The target is an HTH luxR-type domain-containing protein from Pseudomonadota.

Target sequence: MNNYLIAGAPGELTARWQGAFPEGRTLAVSDLSAALPSGSVLWLPASGPDWRATLTALRQRAPQAAVVVMSAVPEVGEARDALAAGARAYCHIAASPGLLREVGLVVAHGGLWLGEALMSRLLGTLASALPPRPAASELDSLSARELEVARAVADGLSNKEVAERLGIAERTVKAHLGMVFSKLGVRDRLQLMLRLGHGADADLAG

Starting minibinder: SNSYYFYFNPGYNEKAREAFDKLLEEAMKKGTFDIKEFARKMIEAVEKLDIEISPEELAFYLLYYEIRAKRYLEEKRKQ

The predicted pose of the binder on its target:
Amino acid sequence: MNNYLIAGAPGELTARWQGAFPEGRTLAVSDLSAALPSGSVLWLPASGPDWRATLTALRQRAPQAAVVVMSAVPEVGEARDALAAGARAYCHIAASPGLLREVGLVVAHGGLWLGEALMSRLLGTLASALPPRPAASELDSLSARELEVARAVADGLSNKEVAERLGIAERTVKAHLGMVFSKLGVRDRLQLMLRLGHGADADLAG
Amino acid sequence: SNSYYFYFNPGYNEKAREAFDKLLEEAMKKGTFDIKEFARKMIEAVEKLDIEISPEELAFYLLYYEIRAKRYLEEKRKQ
């Protein structure tokens, strides 16, 4: 797997990046060719004056390569711009070497990577779009078994996985979920997961 | 600290894409994009159409459609 840092980064950022990718190289946009190896990853700091234009040029000159944009102050609008121009990831420029390697591996294999903070803000926006949370007494209306099922679903387990964890039939999980939906005022599994899961305490709309 | 990744291809979940494309068209006729209102309509569409989708996948769709809305509105202003 070949990692390239796009030229223009400050020296301290280059050294941090090189710690993650000891065999990595710095390239200028003008030095790119369409003949980059399969699985090449281009790392672009969002600190240059024209990084958006640079990203577009990278996509045109090396369409087979995955691009990761690195930002000193990550935010949704900047992530949006990066993804719109064809980036596969958007992360903090000061990310640890271990995290940089994880991101690189994901995008080199065709994945898309978002950090926890950006994902949590998006999930918070979705959760805030639900009706207001039921009164606390309504949450206390769940039986012990219903609560176990609801928590497992909020953790992302399928009905089959919940059934295995709790030692019950899958049809029994479905019955418990029907009661949970009714008691919590949600209409499907997605709404339950949003109500109880990631980003429930965050509200981007404010 | 958690990290999230996803092999995101909008066409992979065709039912979601078709529903949300229609929502985007409706929003663009109004000439503005409200991310919270769009999120609410996405959640309603998932329920009404019984779309199988995770919260994380839906979050990726929300970002994807916000990006498309911004691009459309910017291009319309230039005309």

Nothing here has been measured: every structure and outcome is a computational prediction.

## Round 1: S3N, A39Y

In the starting binder, our first parent, loop residue S3 rests on target W113, and A39 in helix 2 meets target L126. With S3N and A39Y, the modelled interaction gets much weaker, so the parent stays. No reliable pose emerges. Tyrosine may be too big for the alanine's space, though either mutation could be responsible.

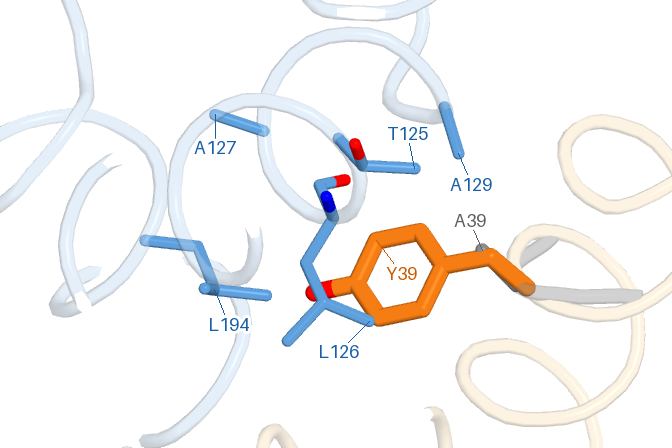
A39Y, overlaid on the parent's pose near target L126 and A129, with the old side chain gray, the new one orange and target residues blue. The close-ups each come from a single predicted structure, whose polar contacts are dashed; the text follows the consensus of the predictions, so the two can differ.

## Round 2: N2K, I35H

N2K changes a loop residue lying against target E116, and I35H a helix 2 residue against target T125. The modelled interaction is essentially unchanged, and neither is kept. Both new side chains only graze their partners, suggesting that these contacts contribute little.

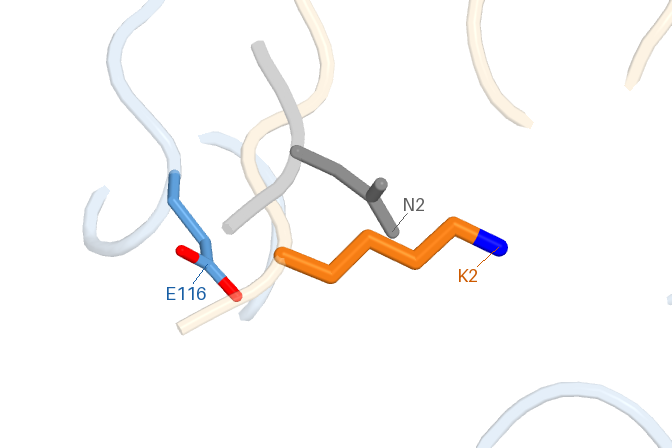
N2K beside target E116.

## Round 3: P55G, L58Q, R71I

These mutations fall in helix 3, where P55 touches target L190 and M193, L58 touches target L126 and L190, and R71 hydrogen-bonds to the target's A84 backbone. The modelled interaction weakens sharply. G55 makes a backbone hydrogen bond to target D188, Q58 hardly reaches the leucines, and I71 has no stable partner. Lost hydrophobic packing is a likely cause.

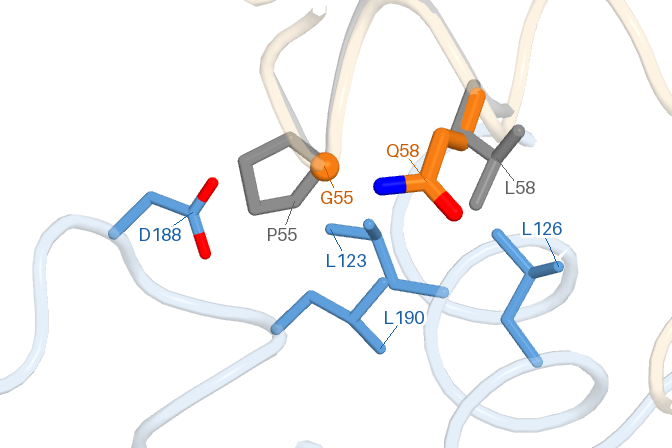
P55G and L58Q near target L126, D188 and L190, with the parent overlaid on the new pose.

## Round 4: K36P, R71Y

K36P replaces a helix 2 lysine lying on target S128 and A129, while R71Y replaces the arginine bonded to target A84. The modelled interaction holds about level, and the parent stands. P36 skims target A129 and Y71 finds no steady contact, so the arginine's hydrogen bond looks dispensable.

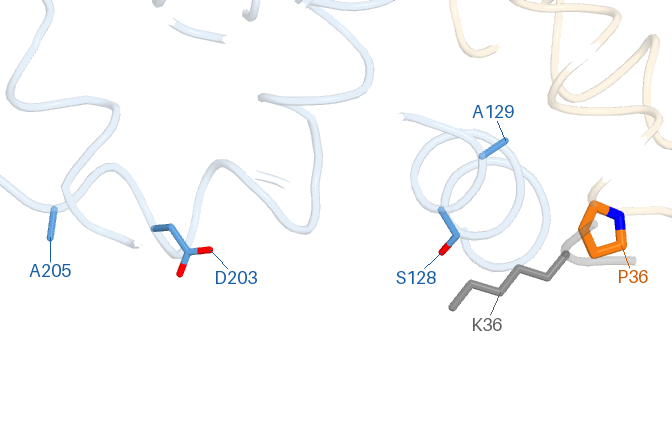
K36P near target S128 and A129.

## Round 5: K36F, R40F, K70E

Phenylalanines replace K36, on target S128 and A129, and R40, which brushes A129; in helix 3, K70E reverses a positive charge near target R80. There is little change in the modelled interaction, and none is kept. F36 lies on target T125 and S128, and E70 forms a salt bridge with target R80. The contacts don't explain why better charge pairing brings no gain.

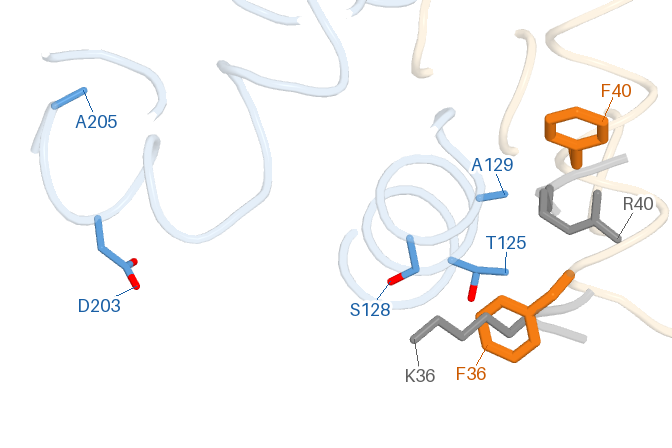
K36F and R40F near target T125, S128 and A129.

## Round 6: K36E, A59I

K36E alters the same lysine, and A59I enlarges a helix 3 alanine nestled against target M119, L122 and L123. A much weaker modelled interaction results. I59 also reaches target L126, but binder I43 loses target Q191 and L194. The added bulk may wedge the helices apart.

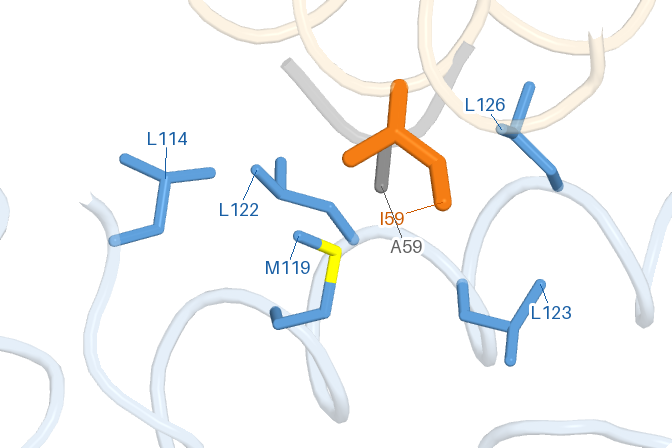
A59I among target M119, L122, L123 and L126.

## Round 7: K36E, I67L

K36E now comes with I67L, at a helix 3 position touching target R80, L83 and A84. The modelled interaction stays comparable, so the parent remains. L67 retains target L83 and A84. That K36E is tolerated here points toward A59I as the problem in round 6.

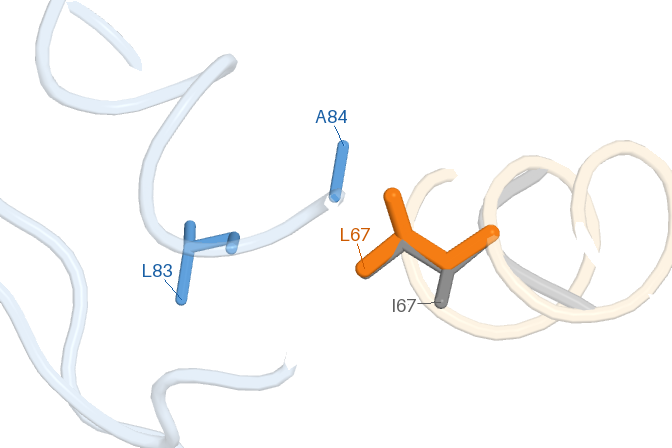
I67L beside target L83 and A84, with the parent overlaid on the new pose.

## Round 8: K36R, F60M

K36R keeps the charge beside target S128 and A129; F60M replaces a helix 3 ring seated on target L112, L114 and M119. The modelled interaction hardly moves, and neither is adopted. M60 covers the same residues, so this patch seems to accept a hydrophobic side chain without a ring.

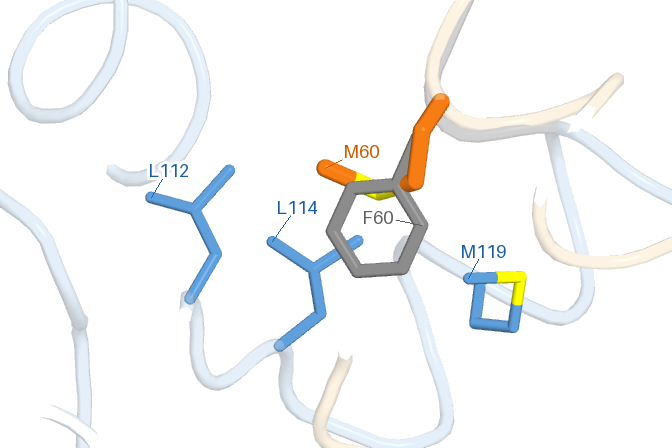
F60M against target L112, L114 and M119.

## Round 9: Y7Q, I53V, A59L

Binder loop residues Y7 and I53 respectively touch target G110 and graze target L190, while A59 faces target M119, L122 and L123. Together, Y7Q, I53V and A59L make the modelled interaction far weaker. The binder cannot be placed with confidence, so crowding at 59 is only a suspicion, though it fits round 6.

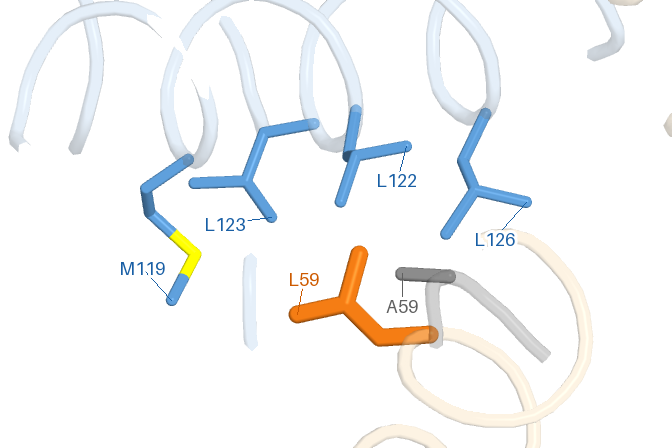
A59L near target M119, L122, L123 and L126.

## Round 10: E56T, L58Y

In helix 3, E56T changes a neighbour of target M119, and L58Y the leucine spanning target L126 and L190. The modelled interaction gets much weaker. T56 scarcely reaches M119, Y58 keeps only L126, and binder I43 and V46 lose their hold on the target helix carrying L190 and L194. Tyrosine may fit poorly between these helices.

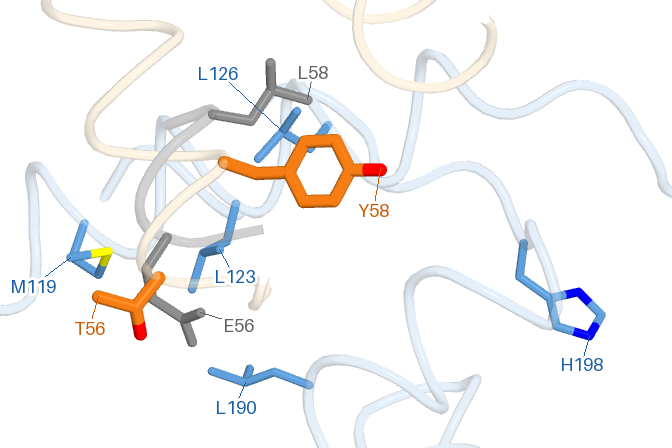
L58Y and E56T near target M119, L126 and L190.

## Round 11: R40P, P55K

R40P puts proline in helix 2, at the fringe of target A129, and P55K replaces the proline on target L190 and M193. This pair weakens the modelled interaction. K55 reaches target L123, M193 and G197 and hydrogen-bonds to the target's A154 backbone, but leaves L190. Binder K36 and I43 also lose contacts, perhaps because proline distorts their helix.

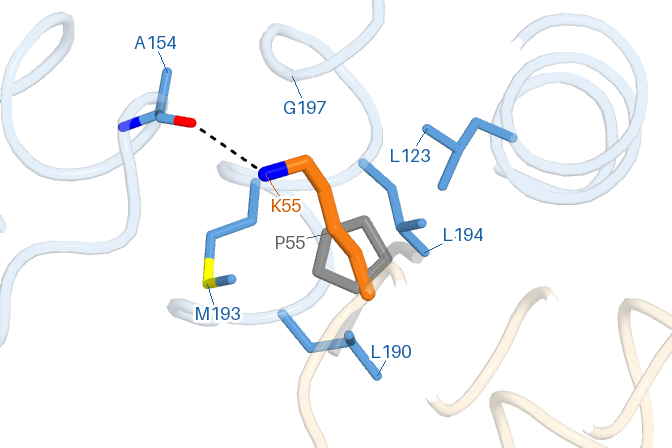
P55K near target L123, A154, M193 and G197.

## Round 12: S3K, K36R

S3K changes the serine on target W113, and K36R returns beside target S128 and A129. The modelled interaction is much as before, and the parent is retained. K3 has no settled partner and R36 makes only glancing contact, so neither original contact appears essential.

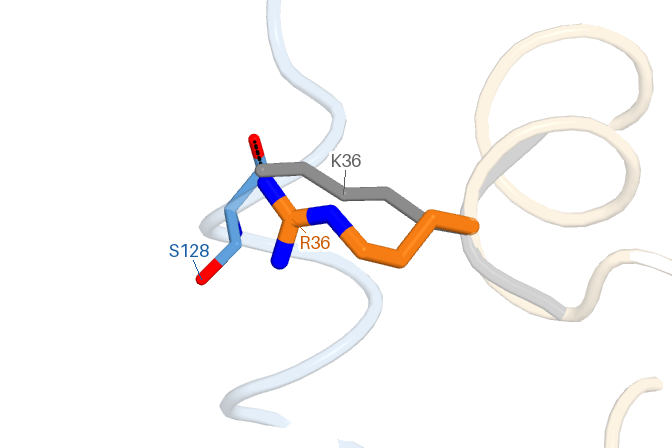
K36R near target S128, with the parent overlaid on the new pose.

## Round 13: Y4E, L58V

Y4, in the binder's strand, pairs backbones with target L114 and touches target E116 and M119; L58 spans target L126 and L190. Y4E with L58V leaves the modelled interaction about the same, and neither carries forward. V58 keeps both leucines, suggesting that a smaller aliphatic residue suffices. E4 and binder F6 lose their backbone pairing, and the contacts don't explain why that costs so little.

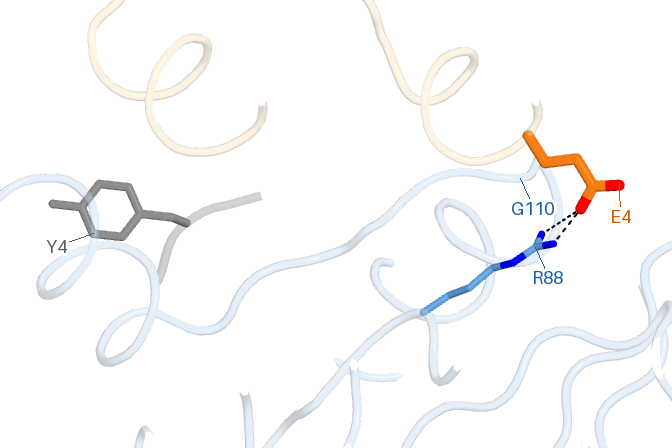
Y4E with target R88 and G110, with the parent overlaid on the new pose.

## Round 14: S3G, Y7N

S3G and Y7N flank the binder's strand, where serine touches target W113 and tyrosine target G110. The modelled interaction gets stronger, and this variant becomes the parent. N7 hydrogen-bonds to the target's G111 backbone, while G3 lightly brushes target W113 through G115. A small amide may suit the exposed backbone of this glycine loop, or G3 may let the strand settle; their contributions cannot be separated.

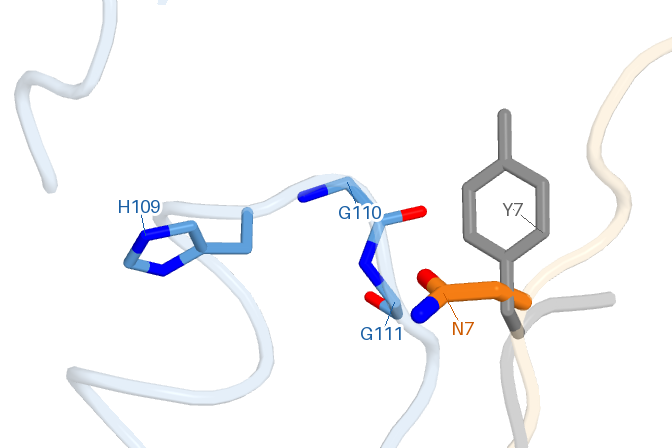
Y7N beside target H109, G110 and G111.

## Round 15: L58V, A59L

L58V trims the side chain on target L126 and L190, while A59L enlarges the one facing target M119, L122 and L123. Against the new parent, the modelled interaction is far weaker, with no dependable pose. Since L58V is tolerated in round 13, bulk at 59 is the likelier cause.

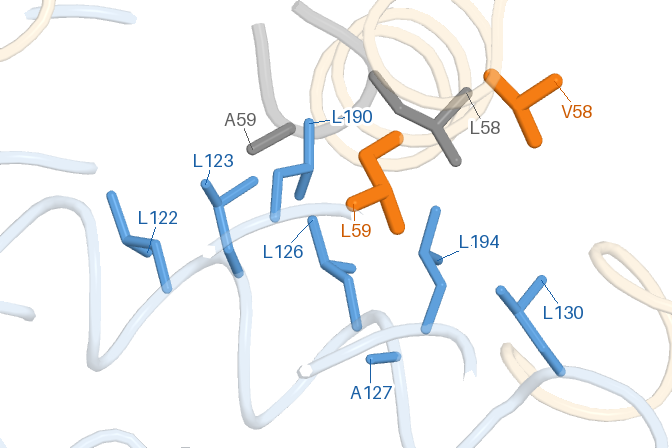
A59L and L58V near target L122, L123, L126 and L190.

## Round 16: E47S, E56V, Y64V

E47S replaces a helix 2 glutamate that forms a salt bridge with target R187 and touches target D188. In helix 3, E56V changes the residue on target M119, and Y64V one with no steady contact. The modelled interaction strengthens, and all three join the parent. V56 rests on M119, S47 only grazes target R187, D188 and Q191, and V64 just reaches target L112. Valine may suit methionine better than a charged residue does, and removing an acid near D188 may offset the lost bridge, but no mutation is tested alone.

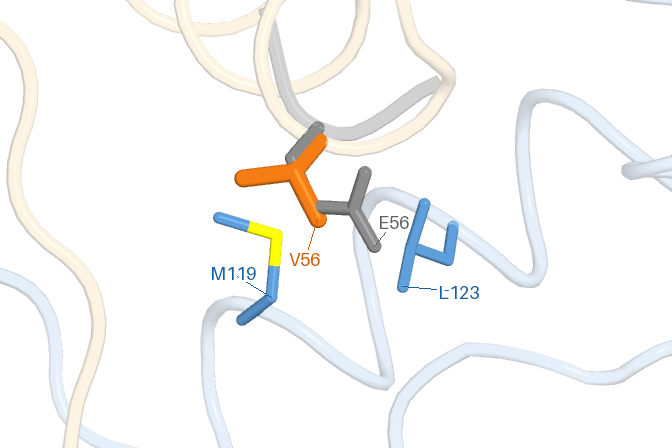
E56V beside target M119 and L123.

## Round 17: A59W, L62Y

Aromatics replace A59, against target M119, L122 and L123, and L62, a turn further along on target T125 and L126. The modelled interaction becomes much weaker. Y62 keeps its partners, and W59 adds target L83 and L126 and a hydrogen bond to the L122 backbone. Yet binder I35 loses T125, and A39 and I43 lose L126, so the rings probably displace helix 2.

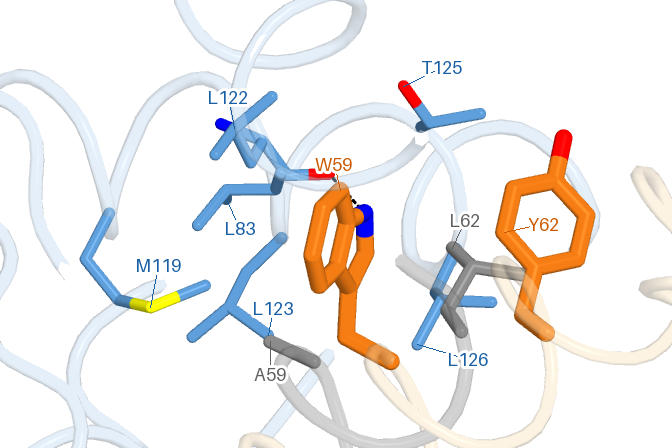
A59W and L62Y among target L83, L122, T125 and L126.

## Round 18: Y5N, R40D, A59T

Y5N changes a strand residue on target V106, R40D the arginine skimming target A129, and A59T the alanine against target M119, L122 and L123. The modelled interaction weakens greatly. N5 keeps V106 and D40 meets A129, but T59 loses L123, and binder I43 loses target A129 and L130. Even threonine may be too large or polar at 59, although the other mutations could contribute.

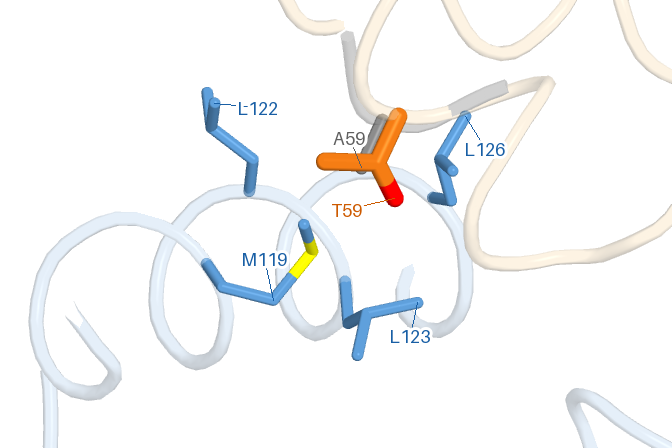
A59T near target M119, L122, L123 and L126.

## What the predictions favor

The best design is the round 16 variant, carrying S3G, Y7N, E47S, E56V and Y64V. Its modelled interaction is far stronger than the starting binder's, and its interface is confidently predicted.

Final sequence: SNGYYFNFNPGYNEKAREAFDKLLEEAMKKGTFDIKEFARKMIEAVSKLDIEISPVELAFYLLVYEIRAKRYLEEKRKQ

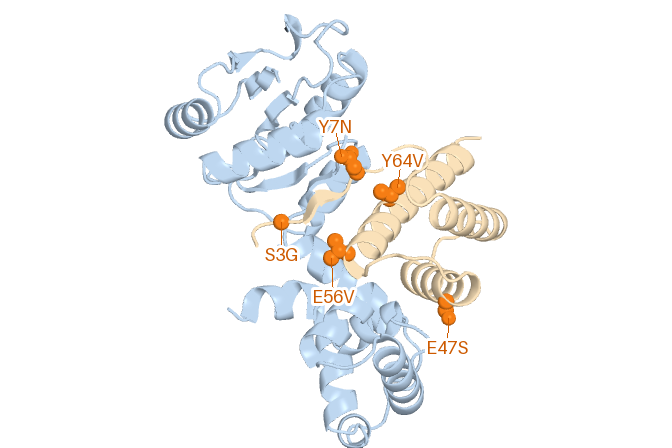
The final complex, with the target pale blue, the binder pale orange and side chains that differ from the start as orange spheres.

The predictions favor a closely fitted hydrophobic face. Binder A39, I43, V46, P55, L58 and L62 cover target L126 and the helix bearing L190 and L194, while A59 sits against target M119, L122 and L123. Alanine at 59 is the clearest preference: every variant with something larger has a much weaker modelled interaction, though each carries other mutations. Position 58 accepts leucine or valine, and 60 phenylalanine or methionine. On thinner evidence, the predictions favor keeping A39 and P55 and avoiding glutamine or tyrosine at 58.

Beside this core, binder Y4 and F6 pair backbones with target L114 and L112, and glycine at 3 with asparagine at 7 is the favored way to flank them. Valine at 56, on target M119, is favored in combination with S47 and V64. Peripheral binder positions such as 36 tolerate varied chemistry without predicted gain. Above all, the predictions argue against adding bulk to the core, where new contacts tend to come at the expense of helix 2's packing.